A histidine on a loop of the target, a SUKH-3 domain-containing protein from Streptomyces, sits at the heart of this binding site, in the company of tyrosines and acidic glutamates. The binder is a helical minibinder of 92 residues. All structures and binding outcomes here come from computer prediction, not from measurement.

Target sequence: MSNWLVANSWFAGRDIGRRADELIDVRVRDSERQGAPMEPFPAAVRAVREYGLLRLVRSAASRPALVMKPTVGYEGDAAEIAELARCLGQRVFPVGYEESEYGLVIVDELGRYFQLHHTGEYFMGMDAHDMFSRFINAVAGPDVERFYASRGCP

Starting binder: MSRAERREFRAELYEVLKSSLRESEGLPDEEVLRRIVEEVKDVVRRYPDVDIPAAARKVLAILNTLFVLQGEPRRARLAEEIAAAIVRELRR

Structure prediction before any mutation:
């Protein structure tokens, strides 16, 4: 795990500081413009500080990559992110995306990671290292519904 | 519509839109619109319980994403026209 992160320009104690605040602010303002405002929380801030702006390539020979830019998304994504938050019963915040199909990488208040893709919602990991391990190994996680707080979610 | 059916619908819709855009590369926007609307109609027919306005919104979101991936984010108007045509032509 650590060797793979270091190979992708991460280092222990990494903190992009004020740049994280700026990225988060841009994403917050975009959500307000879309009419579905979202707010950061400690787990989101930590994720953007530690991993923000990294491009994490699965391997030197292959794609895909995780791009840890919270500012990249698509028109209408704020409403879909808000729906995921309602289903989880937790605030959520986008912290990146999968480069080949723009599936958004989303963290919740408990530090769990999900992907919001056009085909549906997917669990990515219980924390960042679990997510990266599953990504490196192409390991499917349990169904996302296992993490929902409400039975009425689609 | 069950959760499983909704997932299948979304997966079919996504793949159809990807392939339609790939196959219509270089065609004028009005021809792209016509082709995509026909492909979406075929998918929607297989899912009679789908909410048409919701399907159109999903098509819009998918097309906006795919246009960004192709380096053509300025085609947002085409995506909007396609979504509007879907609502108009699939009205029950």
């Amino acid at each position: 795990m650590s060797n793979w992160l270091v190979a992708n320009s991460w280092f222990a104690g990494r903190d992009i500081g004020r740049r994280a605040d700026e990225l988060i602010d841009v994403r917050v303002r975009d959500s307000e413009r879309q009419g579905a405002p979202m707010e950061p929380f400690p787990a989101a801030v930590r994720a953007v500080r530690e991993y923000g702006l990294l491009r994490l390539v699965r391997s030197a020979a292959s794609r895909p990559a995780l791009v840890m830019k919270p500012t990249v998304g698509y028109e209408g994504d704020a409403a879909e992110i808000a729906e995921l938050a309602r289903c989880l019963g937790q605030r959520v915040f986008p912290v990146g995306y999968e480069e080949s199909e723009y599936g958004l990488v989303i963290v919740d208040e408990l530090g769990r990671y999900f992907q919001l893709h056009h085909t549906g919602e997917y669990f990515m990991g219980m924390d960042a290292h679990d997510m990266f391990s599953r990504f490196i190994n192409a390991v499917a996680g349990p169904d996302v519904e296992r993490f929902y707080a409400s039975r009425g979610c689609p | 519509m069950s959760r499983a059916e909704r997932r299948e619908f979304r997966a079919e819709l996504y793949e159809v839109l990807k392939s339609s855009l790939r196959e219509s590369e270089g065609l004028p926007d009005e021809e792209v619109l016509r082709r995509i609307v026909e492909e979406v109609k075929d998918v929607v027919r297989r899912y009679p319980d789908v909410d048409i306005p919701a399907a159109a919104r999903k098509v819009l979101a998918i097309l906006n994403t795919l246009f960004v991936l192709q380096g053509e984010p300025r085609r947002a108007r085409l995506a909007e026209e396609i979504a509007a045509a879907i609502v108009r032509e699939l009205r029950r």

At the start, binder Tyr14 on helix 1 and Ile62 and Thr65 on helix 3 gather around that histidine, His118. Binder Arg3, Arg7, Arg10, Lys18 and Lys58 form salt bridges with target glutamates. Each trial mutates the best binder so far, called the parent, and is compared with it.

## Trial 1: Leu66

Mutating leucine 66 to histidine is predicted to weaken binding greatly. This helix 3 leucine has no steady contact with the target, yet the variant cannot be placed with confidence. The contacts do not explain the loss, and the parent stays.

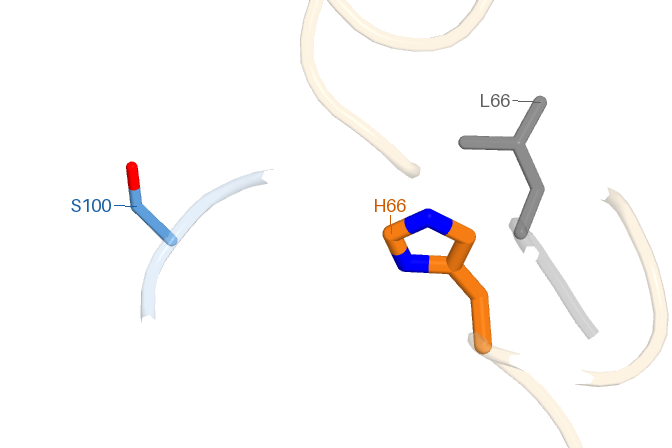
Leucine 66 to histidine near target Ser100, overlaid on the parent's pose, with the old side chain gray, the new one orange and target residues blue. In every panel, a dashed line is a polar contact in that particular model; only those that persist from model to model count as bonds in the text.

## Trial 2: Arg3, Arg10 and Leu69

With arginine 3 to serine, arginine 10 to tyrosine and leucine 69 to valine, computed binding goes down sharply. In the parent, the arginines pair with target Glu145 and Glu121, and the leucine rests on target Tyr102. The variant has no reliable pose. Removing two positive charges from an acidic site is a plausible cause, but the three effects cannot be separated.

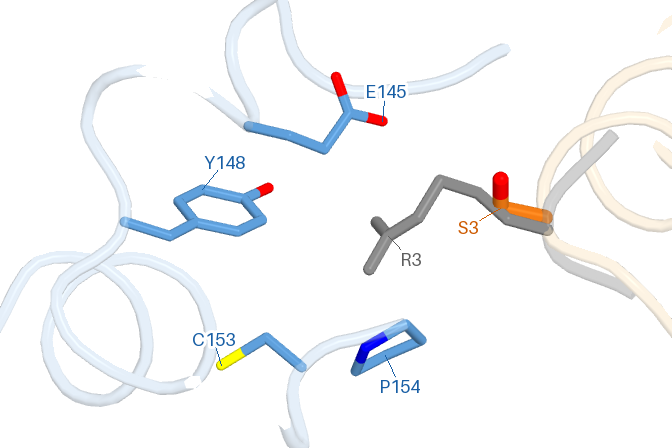
Arginine 3 to serine, overlaid on the parent's pose, with target Glu145, Tyr148, Cys153 and Pro154.

## Trial 3: Ala61

Changing alanine 61 to histidine leaves computed binding about the same. From helix 3, the alanine only grazes target Tyr74, Glu80 and His118, whereas histidine packs against all three and hydrogen-bonds to Glu80. Binder Arg10 meanwhile loses its salt bridge to target Glu121, which may cancel the gain. The mutation is not kept.

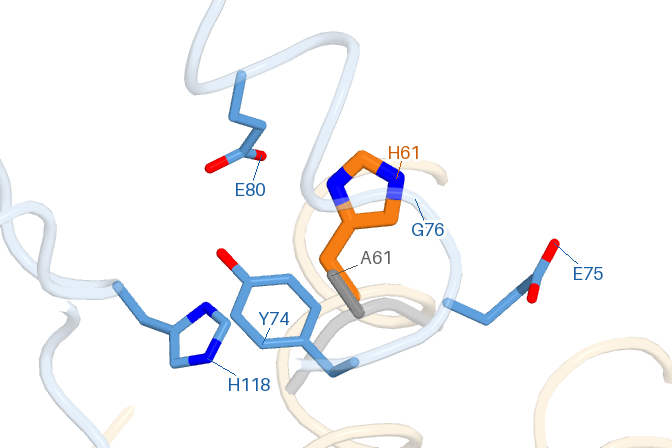
Alanine 61 to histidine, with target Tyr74, Glu80 and His118.

## Trial 4: Arg3

The predicted effect of arginine 3 to methionine is neutral. Methionine still lies against target Glu145 and Pro154, but gives up the salt bridge to the first and the hydrogen bond to the backbone of the second. Packing by a long side chain may therefore be enough at this end of helix 1. The parent retains arginine.

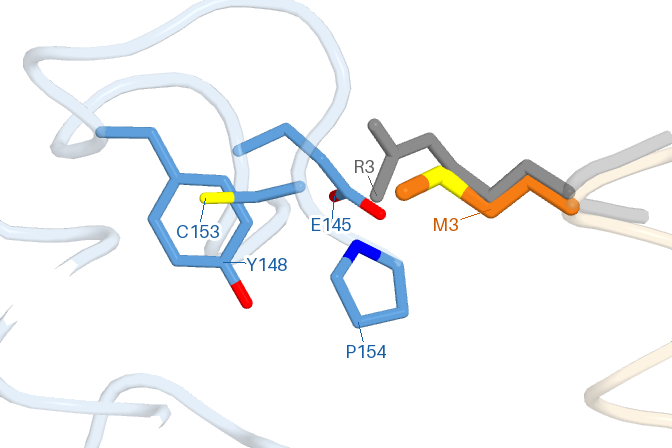
Arginine 3 to methionine, with target Glu145, Tyr148, Cys153 and Pro154.

## Trial 5: Tyr14, Ala61 and Ile62

Together, tyrosine 14 to proline, alanine 61 to serine and isoleucine 62 to leucine are strongly disfavored by the calculation. All three original residues lie near target His118, and no dependable pose emerges once they are replaced. Proline is a suspect, since it removes an aromatic ring and tends to break helices, but this trial does not isolate it.

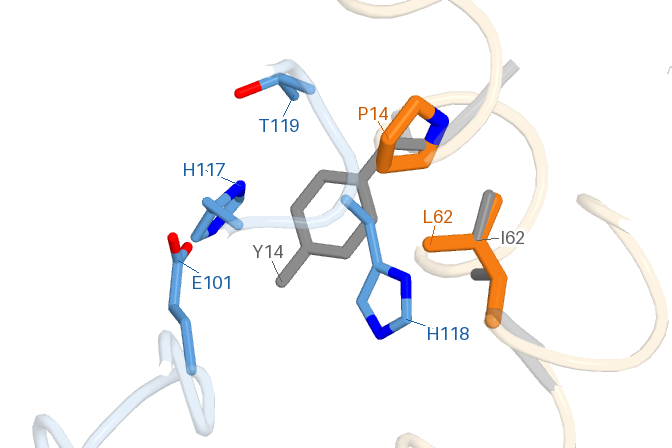
Tyrosine 14 to proline and isoleucine 62 to leucine, overlaid on the parent's pose, with target Glu101, His117, His118 and Thr119.

## Trial 6: Lys58

Mutating lysine 58 to glutamine is predicted to destabilize the complex. The lysine on helix 3 forms a salt bridge with target Glu80, while glutamine instead hydrogen-bonds to the backbone of target His118. The neutral bond apparently does not make up for the lost charge pair.

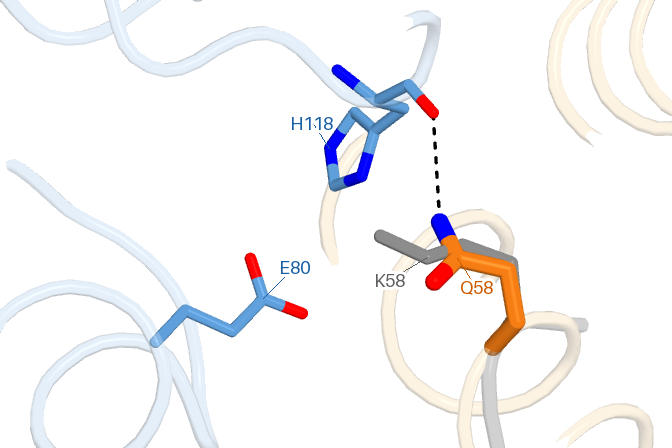
Lysine 58 to glutamine, with target Glu80 and His118.

## Trial 7: Ala61

Alanine 61 to asparagine makes no appreciable difference to predicted binding. Asparagine reaches further than alanine, touching target Tyr74 and Gly76 and hydrogen-bonding to Glu80. As with histidine, the added contacts bring no net benefit, perhaps because polar groups must shed water to make them. Alanine stays.

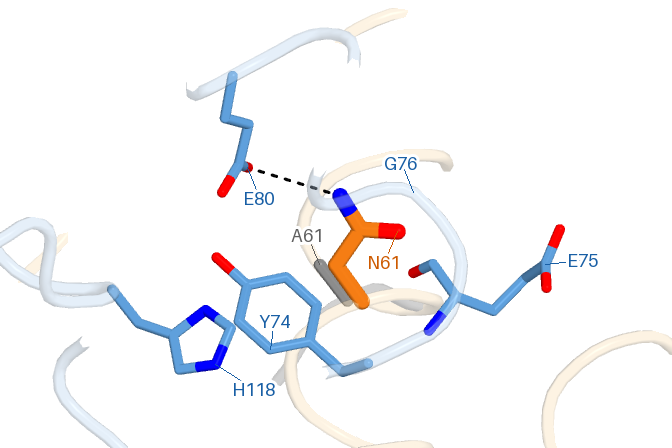
Alanine 61 to asparagine, with target Tyr74, Gly76 and Glu80.

## Trial 8: Tyr14

For tyrosine 14 to arginine, the predicted effect is negative. Tyrosine lies against target Glu101, His117, His118 and Thr119, while the arginine variant's placement is uncertain. Arginine could in principle pair with Glu101, but this surface seems better served by a flat aromatic ring.

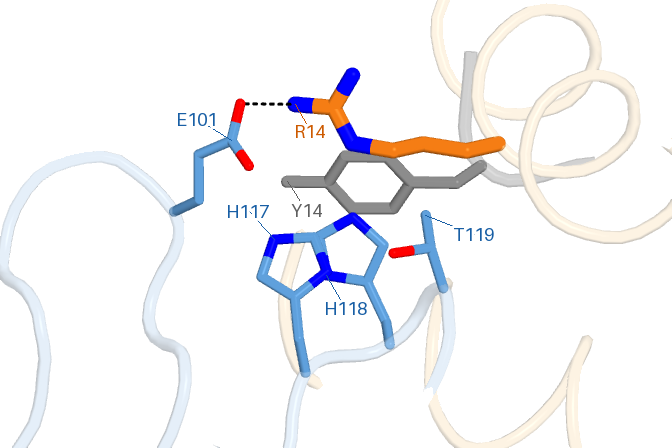
Tyrosine 14 to arginine, with target Glu101, His117, His118 and Thr119.

## Trial 9: Arg10

Changing arginine 10 to glycine is predicted to weaken binding. Arginine leans on target Thr119 and pairs with Glu121. Glycine has no side chain for either job and may also loosen helix 1, although the variant's pose is too uncertain to tell which matters.

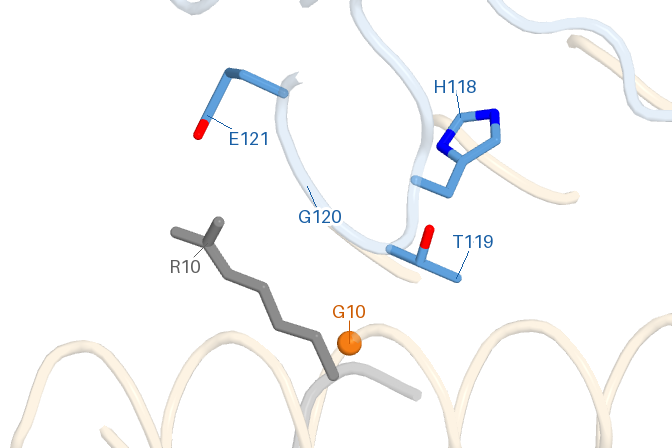
Arginine 10 to glycine, with target His118, Thr119, Gly120 and Glu121.

## Trial 10: Lys58

With lysine 58 to threonine, computed binding goes down. Threonine is short and uncharged, so it cannot reproduce the salt bridge to target Glu80, and the variant finds no convincing pose. Like the glutamine result, this suggests that the charge is important.

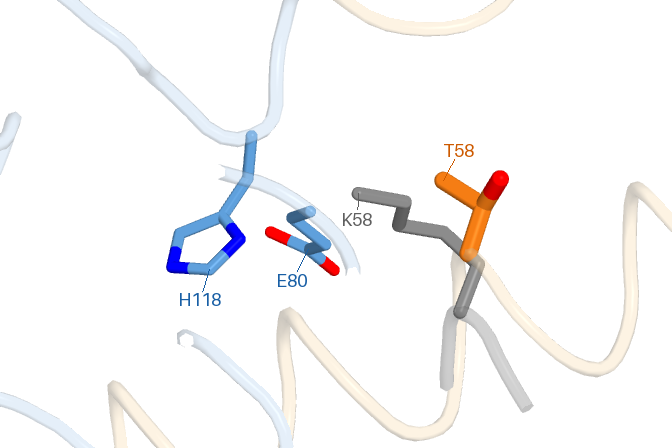
Lysine 58 to threonine, with target Glu80 and His118.

## Trial 11: Tyr14

Tyrosine 14 to lysine is disfavored by the calculation. The ring that covers target His118 and its neighbors is gone, and the binder's position is again unclear. Both flexible, positive replacements fall short, which supports a role for aromatic packing.

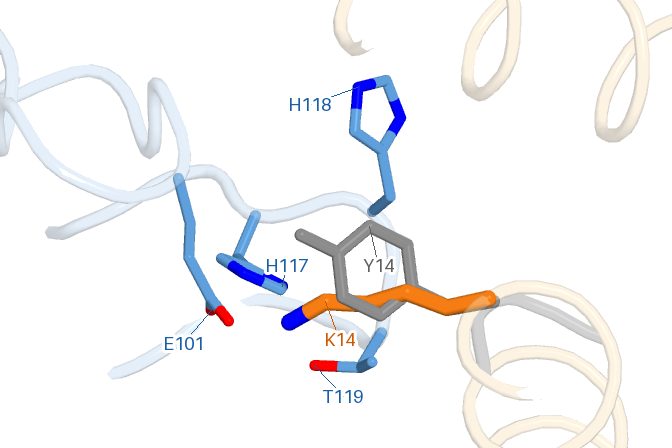
Tyrosine 14 to lysine, overlaid on the parent's pose, with target Glu101, His117, His118 and Thr119.

## Trial 12: Leu60

Mutating leucine 60 to alanine is predicted to strengthen binding, and the variant becomes the parent. Neither residue makes lasting contact with the target, but nearby on helix 3, Lys58 gains a hydrogen bond to target His118. The effect is presumably indirect: a small, helix-friendly alanine may let the helix settle differently.

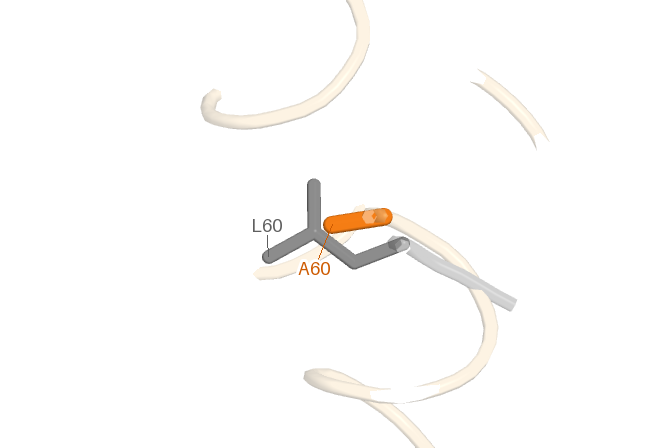
Leucine 60 to alanine, with no target residue close enough to be drawn.

## Trial 13: Lys18

The predicted effect of lysine 18 to histidine is negative. Lysine reaches from helix 1 to form a salt bridge with target Glu101. Histidine, shorter and mostly neutral, holds no steady contact with the target, which likely accounts for the decline.

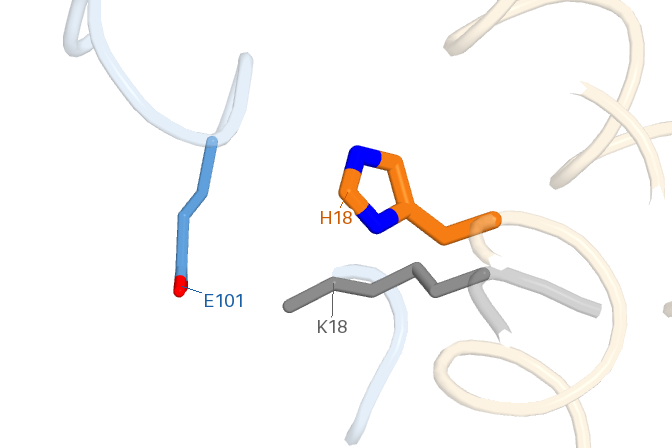
Lysine 18 to histidine, with target Glu101.

## Trial 14: Asn64

With asparagine 64 to glutamine, computed binding goes up sharply, and the mutation joins Ala60 in the parent. Asparagine merely brushes target Glu75. Glutamine packs against target Tyr74 and hydrogen-bonds to the Glu75 backbone. One extra methylene group appears to give the same amide the reach it needs from helix 3.

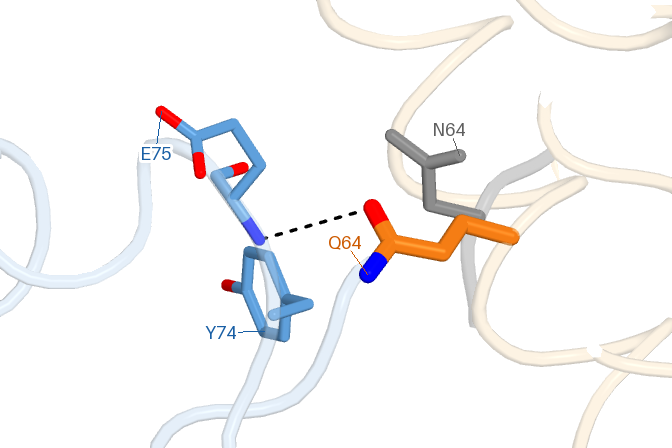
Asparagine 64 to glutamine, with target Tyr74 and Glu75.

## Trial 15: Lys58

Lysine 58 to threonine, repeated in the current parent, is predicted to destabilize the complex severely. Lysine now engages both Glu80 and His118 of the target, and threonine holds neither. Binder Arg7 also loses a hydrogen bond to the backbone of target Glu121. The penalty exceeds that in trial 10, possibly because the lysine now does more.

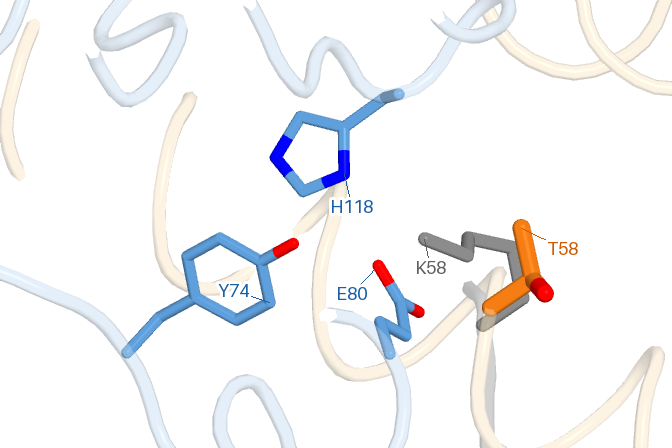
Lysine 58 to threonine, with target Tyr74, Glu80 and His118.

## Trial 16: Leu33, Leu66 and Leu69

The combination of leucine 33 to alanine, leucine 66 to histidine and leucine 69 to glutamate is favored by the calculation, and all three enter the parent. Positions 33, on helix 2, and 66 have no steady target contact before or after. Position 69 trades packing on target Glu101 and Tyr102 for a glancing touch on Glu99. Binder Thr65 gains packing on target Tyr74 but loses it on His118, and binder Ala11 no longer rests on target Thr119.

These contacts do not clearly explain the gain, and no single mutation can take the credit. His66 is strongly disfavored alone in trial 1, so its effect may depend on the surrounding sequence.

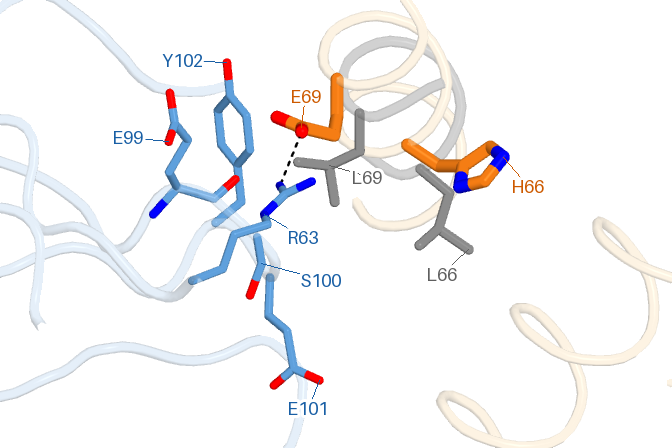
Leucine 69 to glutamate and leucine 66 to histidine, with target Arg63, Glu99, Ser100, Glu101 and Tyr102.

## Trial 17: Gln64

Changing glutamine 64 to asparagine is predicted to weaken binding greatly, so glutamine stays. The shorter side chain loses the packing on target Tyr74 and the hydrogen bond to the Glu75 backbone. Packing also disappears between binder Lys58 and target His118, and between binder Thr65 and target Tyr74. This reversal of trial 14 reinforces the inference that reach matters here.

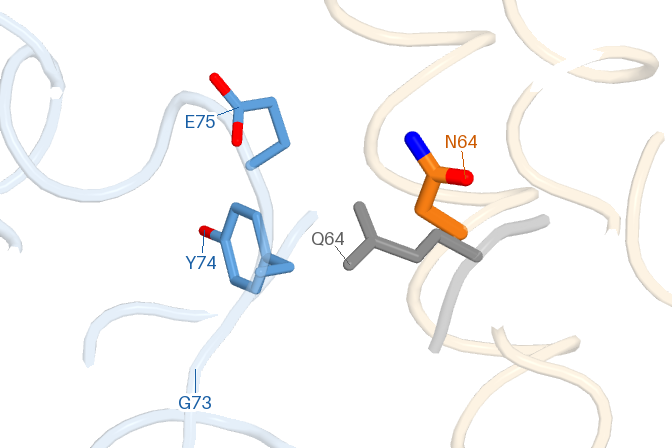
Glutamine 64 to asparagine, with target Gly73, Tyr74 and Glu75.

## What the target wants

The best design comes from trial 16. It carries leucine 33 to alanine, leucine 60 to alanine, asparagine 64 to glutamine, leucine 66 to histidine and leucine 69 to glutamate. Its predicted binding is far better than the starting binder's, and its interface is modelled with confidence.

Final binder: MSRAERREFRAELYEVLKSSLRESEGLPDEEVARRIVEEVKDVVRRYPDVDIPAAARKVAAILQTHFVEQGEPRRARLAEEIAAAIVRELRR

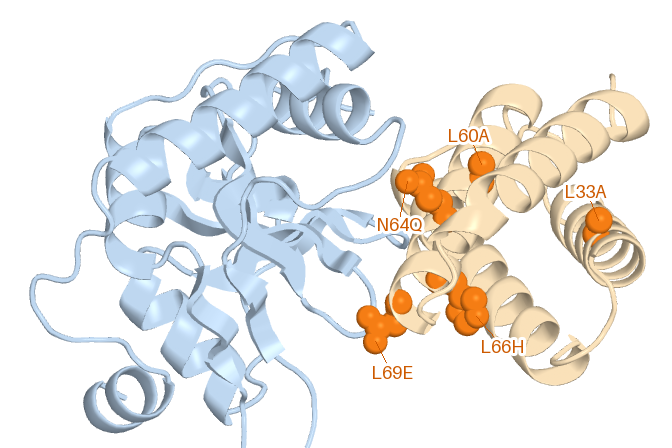
The final complex, with the target pale blue, the binder pale orange and side chains that differ from the start as orange spheres.

The predictions favor a binder that surrounds target His118 with an aromatic Tyr14, a hydrophobic Ile62 and hydrogen bonds from Lys58 and Thr65, though positions 62 and 65 are never tested alone. At position 64 they favor glutamine, long enough to reach target Tyr74 and the Glu75 backbone. They also favor long, positive side chains facing the target's glutamates: Lys58 for Glu80, Arg10 for Glu121 and Lys18 for Glu101, although that last pair is not among the final design's contacts.

Elsewhere on the binder, position 3 accepts methionine in place of arginine, position 61 gains nothing from histidine or asparagine, and position 60 does better with alanine than leucine without steadily touching the target. The calculations argue against shortening Gln64, exchanging the Tyr14 ring for a flexible positive chain, or removing the charge at positions 10, 18 or 58.